# Reshaping a nanobody against a YqiA/YcfP hydrolase

A tyrosine, the only aromatic residue at the site studied here, ends a short strand in our target, a YqiA/YcfP family alpha/beta fold hydrolase from Gemella haemolysans.

Target sequence: MNNNTLYASDLTYEFEKARINGATDDNIIKNAEDIQGKELPEGLEYLKDFYDKDTGSSGTAFKDKDTGEVILAYTGTNPNNDKWNDAVKTDIGRIALGLGDGHVDPARKFYEEIRAEYGDDIILTGHSLGGNLAQWIALHYNVQKTIVYNPAP

Starting nanobody: QVQLQESGGGLEQPGGSLRLSCATSGVDIELLNMGWYRQAPGKQRELVATFESDGDTDYADFVEGRFTISRDNAKNTVYLQMNGLRPEDTAVYYCHAMLQDPKHGVSSNYWGQGTQVTVSS

Computed backbone of the complex, before any changes:
């Protein structure tokens, strides 16, 4: 397992912050790098991001230069939740129970946009709520691989 | 890279039997939590049976003792023996694998492409 999915899952929060701070398409990468305090990792190429003001949902797509796959990372809202859900560990079909349809709709549309533009070779990832979103998308579209990061255990 | 390949689906009569196989590559199957899920048109994907890495098994209530999940470590394969088939068992059946790294709080989740099971009415 390379580190690019971990980097992407962390970086999508910097892109979200950049959009909240008013970044435009022309300066989103520079703003995210400024927030992070360093350049993007050599193994990742930014492709696209979304930020939905109505729901707070966001995510970022990267090209993994080492594998050629597209990494689609979704944001989470509660990284300190020590009840990172049993559904991730035991029953993936129940993951969406903790998510409102409002969070899912923008994330679903972004996935379809990325698939249409960059092809089907997509890996989903995210921390906490972002990981739940990623797994919901994987169930809905039968995405074959999802890497989920959580704060616990 | 972990890959999953389902096989064994097909058309069957009520009361008949099918055996599904999920061949696994890229990792020792003993390290995986394996499962079978199914999805009928217009419905959510639902858990059918699990075979945890430590050998524990579990079944959805609707199975009612008709299906058996098993693992053959030498062939790196998990099976679902389906007996007493009913029309409501008609669905695409998906193999799922989870590889956990609890030291780093990471789970890797893999799905197969699915195999169609059709039970005539």
């Amino acid at each position: 397992m390379n580190n690019n999915t971990l980097y992407a899952s962390d970086l999508t929060y910097e892109f979200e912050k950049a959009r909240i701070n008013g970044a435009t398409d022309d300066n989103i990468i520079k703003n995210a790098e400024d927030i992070q305090g360093k350049e993007l990792p050599e193994g990742l190429e930014y492709l696209k991001d979304f930020y939905d003001k109505d729901t707070g949902s966001s995510g970022t797509a990267f090209k993994d230069k080492d594998t050629g796959e597209v990494i689609l990372a979704y944001t989470g809202t509660n990284p300190n939740n020590d009840k990172w859900n049993d559904a991730v560990k035991t029953d993936i079909g129940r993951i969406a129970l903790g998510l409102g349809d409002g969070h899912v709709d923008p994330a679903r549309k972004f996935y379809e946009e990325i698939r249409a533009e960059y092809g089907d070779d997509i890996i989903l990832t995210g921390h906490s709520l972002g990981g739940n979103l990623a797994q919901w998308i994987a169930l809905h579209y039968n995405v074959q691989k999802t890497i989920v990061y959580n704060p616990a255990p | 890279q972990v890959q999953l390949q389902e096989s064994g689906g097909g058309l069957e009569q009520p009361g008949g039997s099918l055996r599904l196989s999920c061949a696994t590559s890229g990792v020792d199957i003993e390290l995986l939590n394996m499962g079978w899920y199914r999805q009928a048109p217009g419905k959510q994907r639902e858990l059918v049976a699990t075979f945890e890495s430590d050998g524990d098994t579990d079944y959805a209530d609707f199975v009612e003792g008709r299906f058996t999940i098993s693992r053959d470590n030498a062939k790196n394969t998990v099976y679902l023996q389906m007996n007493g088939l009913r029309p409501e068992d008609t669905a695409v059946y998906y193999c799922h694998a989870m590889l956990q790294d609890p030291k780093h709080g990471v789970s890797s989740n893999y799905w197969g492409q699915g195999t169609q099971v059709t039970v005539s009415s």

Every structure and binding effect here is computed, so however believable, none is a measurement. Residues are numbered sequentially along each chain, not by an antibody scheme. Each step makes swaps in the working design, the best nanobody so far, and is compared with it. We begin with the starting sequence, which has no reliable modelled placement on the target.

## Step 1: Y110W

What does a larger aromatic ring do at position 110 of the binder's CDR3 loop?

Prediction: Y110W is a poorer predicted binder. Neither version settles on the target, so no contacts explain the difference. The tyrosine stays.

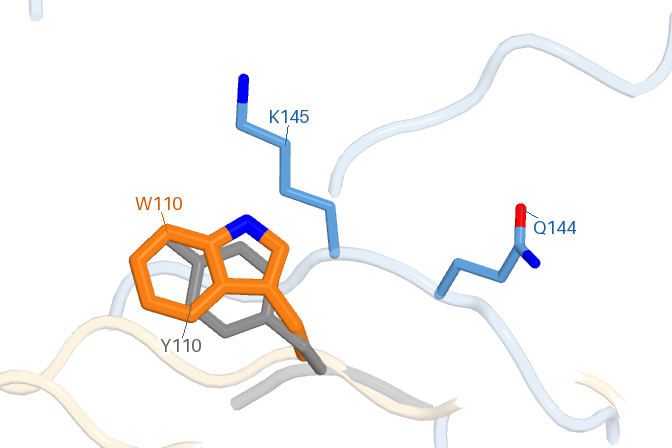
Y110W near target Q144 and K145, with the old side chain gray, the new one orange and target residues blue. These views use one predicted model apiece and draw its polar contacts as dashes; the description keeps to bonds found in a majority of the models.

## Step 2: G105E

What follows when a CDR3 glycine becomes glutamate?

Prediction: With G105E, predicted affinity rises. The previously unplaced nanobody now docks, and E105 forms a backbone hydrogen bond with target N150. Because that bond uses no side chain, the gain may come from restraining a flexible loop. E105 enters the working design.

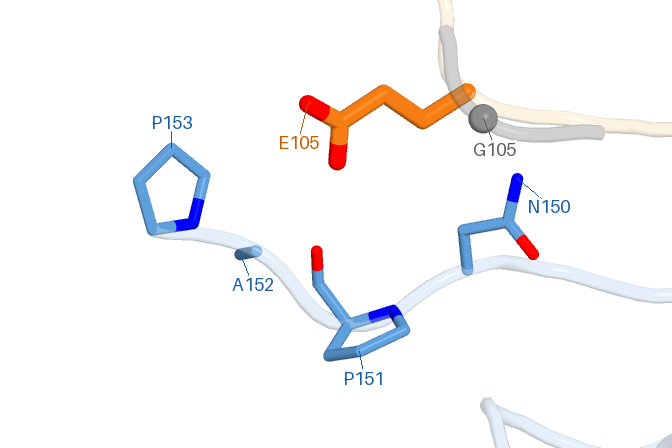
G105E beside target N150, P151, A152 and P153.

## Step 3: E52Y, E105G, S108I

How does restoring the glycine combine with a tyrosine in CDR2 and an isoleucine in CDR3?

Prediction: E52Y, E105G and S108I make a poorer predicted binder. Beforehand, E52 grazes target K89, E105 bonds to target N150, and S108 brushes target M1, T146 and I147. Afterward, the placement is uncertain. Undoing step 2 is a plausible cause, though it is not isolated here. The swaps are dropped.

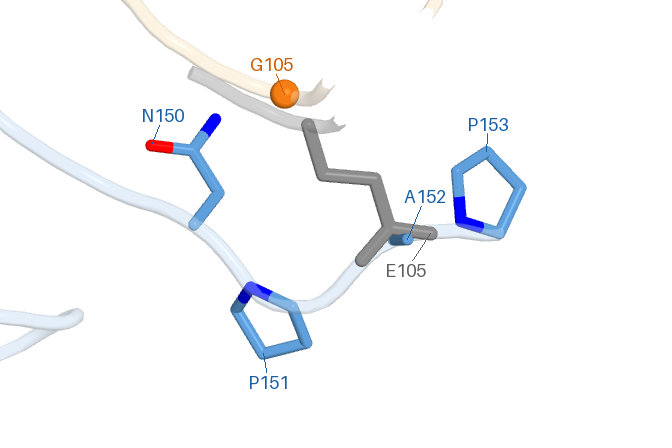
E105G with target N150 through P153.

## Step 4: S107D

What happens when CDR3 position 107 takes a negative charge?

Prediction: Predicted affinity falls with S107D. The serine pairs its backbone with that of V148 in the target's strand, whereas the aspartate variant finds no dependable position. Aspartate generally favors strands less than serine does, which might matter in this version of the loop. S107 remains.

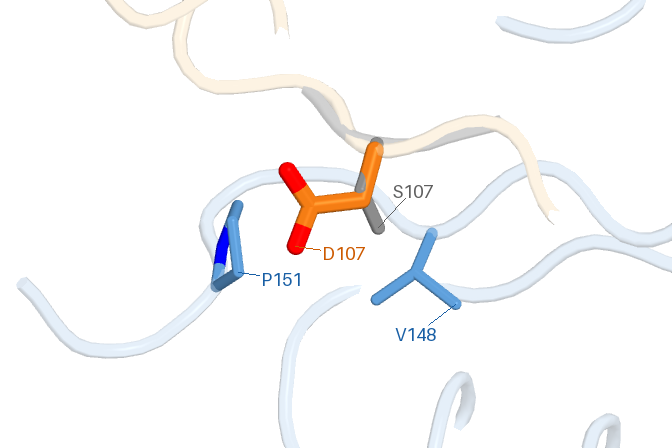
S107D near target V148 and P151.

## Step 5: S107G, N109W, Y110L

How does CDR3 fare with a glycine, a tryptophan and a leucine?

Prediction: S107G, N109W and Y110L give a much poorer predicted binder. In the working design, S107 bonds to target V148, N109 packs against target T146 and hydrogen-bonds to its backbone, and Y110 rests on target K145. The variant cannot be placed reliably, and blame cannot be divided among its swaps. None is kept.

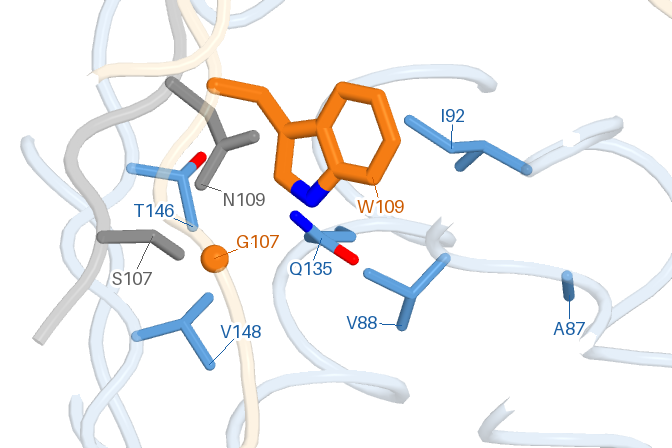
N109W and S107G laid onto the earlier design's pose, near target I92, Q135, T146 and V148.

## Step 6: N109F

What if phenylalanine replaces the polar asparagine in CDR3?

Prediction: N109F sends predicted affinity sharply up. F109 keeps the backbone pairing with target T146, gives up the asparagine's other contacts there, and packs against target T90, Q135 and V148. Elsewhere, binder W111 gains contact with target A138, while binder H96 leaves target I92.

The ring probably helps by covering nonpolar surface between the target's strand and a neighboring helix, which a small amide does poorly. F109 joins the working design.

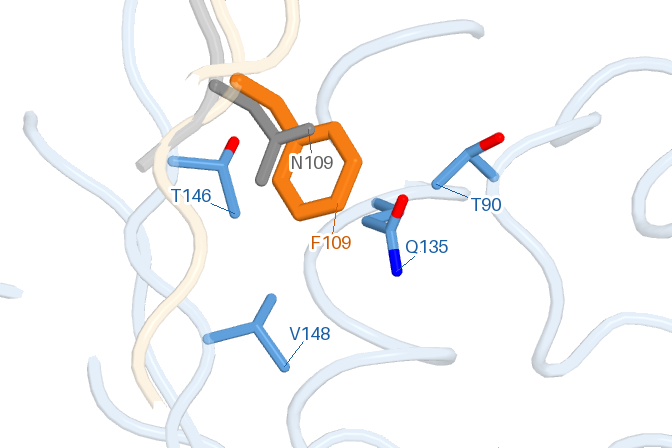
N109F among target T90, Q135, T146 and V148.

## Step 7: S107W, S108Q, F109S

What comes of moving the aromatic bulk two places earlier in CDR3, with a glutamine in between?

Prediction: With S107W, S108Q and F109S, predicted affinity falls steeply. The backbone bonds of S107 and F109 to target V148 and T146 give way to an uncertain placement. Serine cannot cover the surface the phenylalanine does, a likely contributor among three changes. The working design stands.

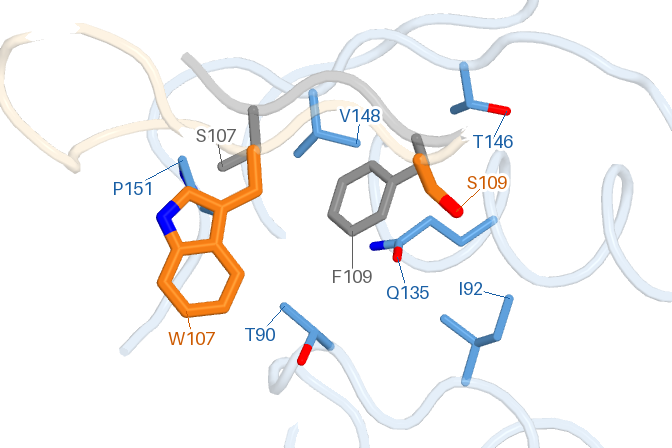
F109S and S107W laid onto the earlier design's pose, near target T90, Q135, V148 and P151.

## Step 8: V106I, S107L, Y110Q

What is the effect of two larger aliphatic residues and a glutamine in CDR3?

Prediction: The V106I, S107L, Y110Q variant is a far poorer predicted binder. V106 normally leans on the target's strand-ending tyrosine, Y149, while S107 and Y110 meet target V148 and K145. The variant has no trustworthy placement, so retaining F109 is evidently not enough. The swaps are set aside.

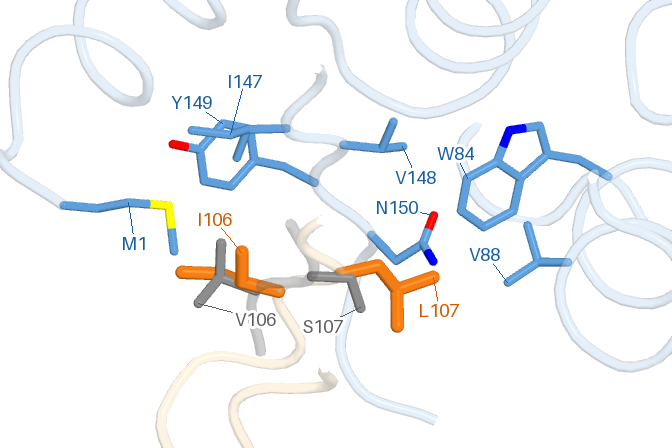
S107L and V106I near target I147, V148, Y149 and N150.

## Step 9: M98Q, S107M, Y110G

How does CDR3 respond when one methionine leaves, another arrives and the tyrosine becomes glycine?

Prediction: Predicted affinity falls a long way with M98Q, S107M and Y110G. M98 only skims target T90, S107 pairs with target V148, and Y110 covers target K145; the variant has no clear docking position. Glycine removes a packing ring and loosens the backbone, but its share of the loss is unknown. Nothing carries forward.

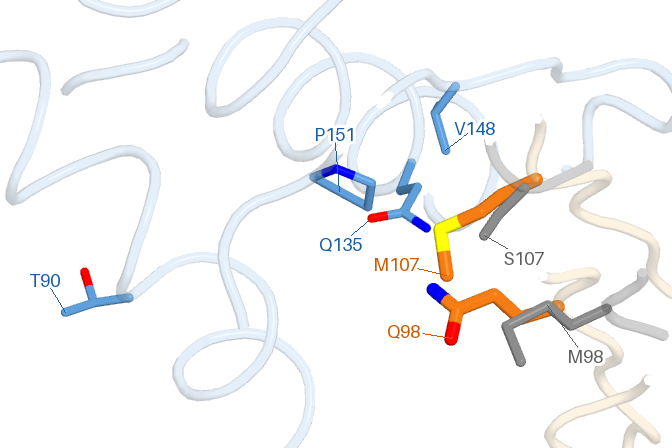
S107M and M98Q with target T90, Q135, V148 and P151.

## Step 10: S108A

What does removing the hydroxyl at CDR3 position 108 do?

Prediction: S108A leaves predicted affinity about level. Like serine, alanine makes only glancing contact with target T146 and I147, and a hydrogen bond from binder Q1 to target K145 disappears. Neither the hydroxyl nor that bond seems to contribute much. S108 stays.

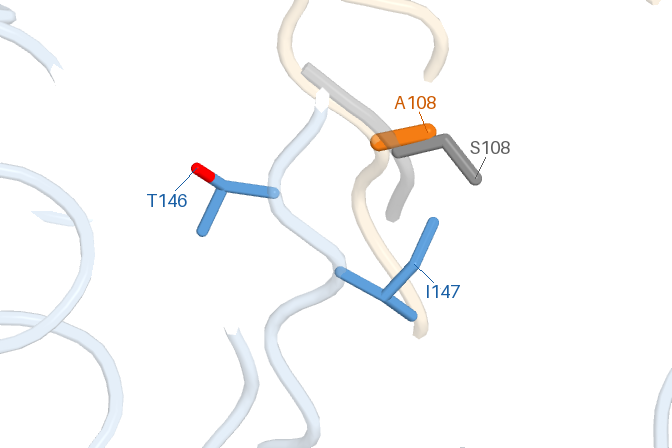
S108A beside target T146 and I147.

## Step 11: V106W, F109L, Y110Q

What results from adding a ring at CDR3 position 106 and removing those at 109 and 110?

Prediction: V106W, F109L and Y110Q yield a much poorer predicted binder. The original residues pack along target Y149, V148 and K145, respectively, but their replacements leave the nanobody without a convincing placement. Leucine is hydrophobic yet lacks phenylalanine's flat face, which may be part of the problem. All three are discarded.

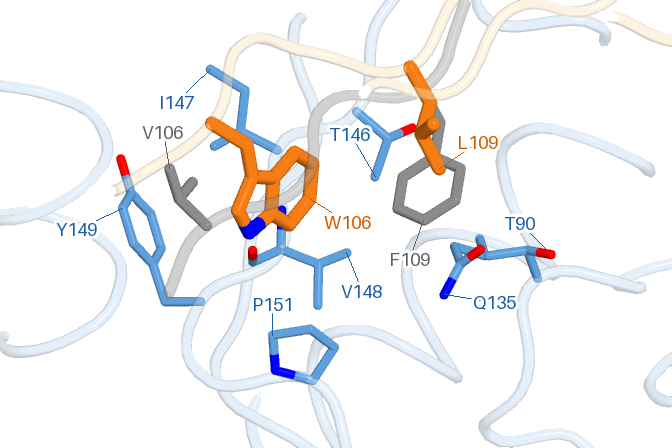
F109L and V106W laid onto the earlier design's pose, near target Q135, V148 and Y149.

## Step 12: V106P, F109Q, Y110R

How do proline, glutamine and arginine perform at those same positions?

Prediction: Predicted affinity falls heavily for V106P, F109Q and Y110R. The same three packing residues are gone, and the placement is again unreliable. Proline may distort the strand pairing, glutamine is more polar than the ring it replaces, and arginine could repel target K145. These possibilities cannot be separated, and the working design is unchanged.

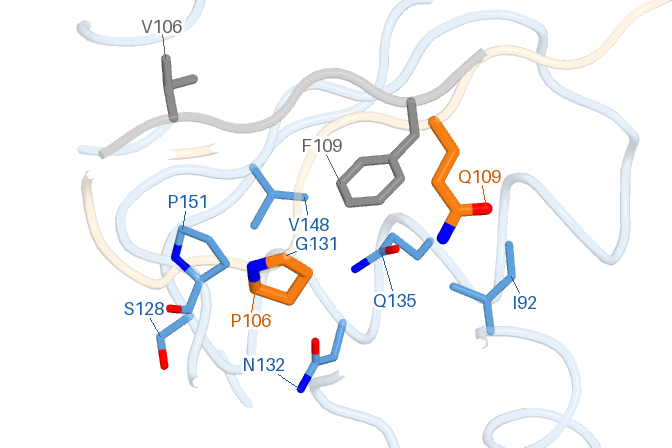
F109Q and V106P laid onto the earlier design's pose, near target I92, Q135, V148 and P151.

## Step 13: H96V, E105I, S108Y

What do three more hydrophobic side chains bring to CDR3?

Prediction: Together, H96V, E105I and S108Y make a far poorer predicted binder. Before the swaps, H96 has no lasting target contact, E105 bonds to target N150, and S108 lightly meets target T146 and I147. The variant does not dock consistently, and those few contacts do not explain so large a loss. It is left behind.

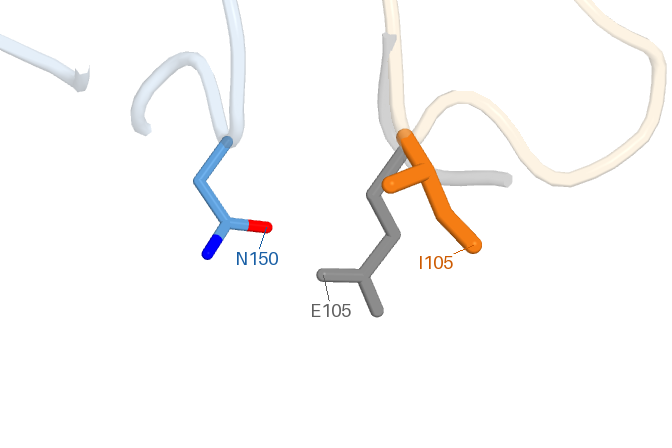
E105I beside target N150.

## Step 14: E105L, V106F, S107I

What if three consecutive CDR3 positions carry large nonpolar residues?

Prediction: E105L, V106F and S107I make predicted affinity fall sharply. Yet L105 and I107 keep the backbone bonds to target N150 and V148, and F106 extends the valine's packing from target Y149 to M1 and I147. The contacts do not account for the result, a reminder that touching more need not mean fitting better. The swaps are not adopted.

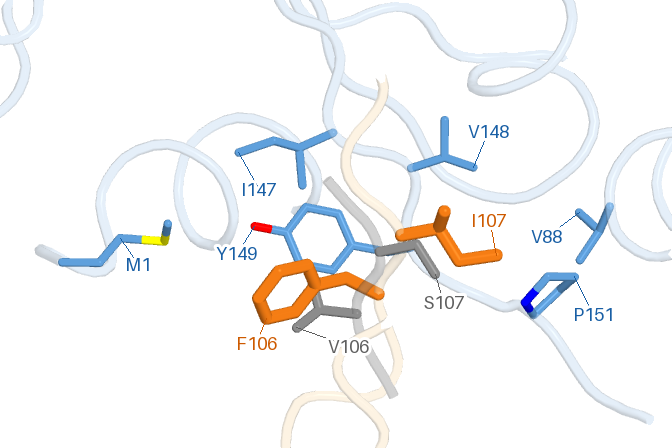
V106F and S107I with target M1, I147, V148, Y149 and P151.

## Step 15: E52K, S107D, S108V

How does a charge reversal in CDR2 combine with aspartate and valine in CDR3?

Prediction: E52K, S107D and S108V give a better predicted binder. Position 52 makes no steady target contact before or after. D107 keeps the backbone bond to target V148 and adds packing against target P151. V108 packs against target K145 and I147, where serine only brushed the strand.

Valine's branched, nonpolar side chain plausibly suits this strand, but no swap can take sole credit. S107D alone lowers predicted affinity in step 4, before F109 is present, so its effect may depend on its neighbors. All three swaps enter the working design.

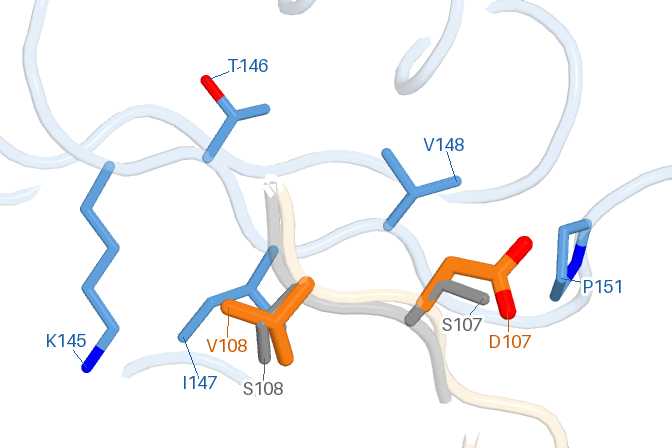
S107D and S108V along target K145, T146, I147, V148 and P151.

## The resulting design

The best design overall carries E52K, G105E, S107D, S108V and N109F. It is a far better predicted binder than the start, with a confidently modelled interface.

Final nanobody: QVQLQESGGGLEQPGGSLRLSCATSGVDIELLNMGWYRQAPGKQRELVATFKSDGDTDYADFVEGRFTISRDNAKNTVYLQMNGLRPEDTAVYYCHAMLQDPKHEVDVFYWGQGTQVTVSS

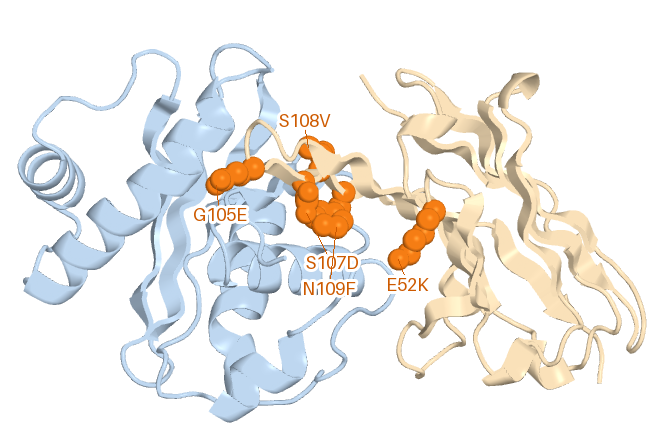
The whole final complex, with the target pale blue, the binder pale orange and side chains that differ from the start as orange spheres.

## What this target wants

The predictions favor a CDR3 that runs alongside the target's strand. Binder E105, D107, F109 and framework W111 pair their backbones with target N150, V148, T146 and Q144, respectively.

The best-supported side chains are phenylalanine at binder position 109, against target Q135 and V148, and glutamate rather than glycine at 105. Between the backbone bonds, the models favor compact valines at 106 and 108, on target Y149 and I147, and tyrosine at 110, on target K145. Position 107 appears to suit a small polar residue, with aspartate favored only alongside other swaps.

The binder's framework completes the interface. Y37 and Q44 pack against target I95 and L97, W111 covers target A138 and L139, and R45, Y94 and G112 gather around target N142. In CDR3, M98 adds packing against target I92.

The predictions discourage replacing F109 or Y110 and putting bulky residues at 106 or 107, although most of that evidence comes from combined swaps. They favor keeping the backbone pairing and adding nonpolar surface selectively.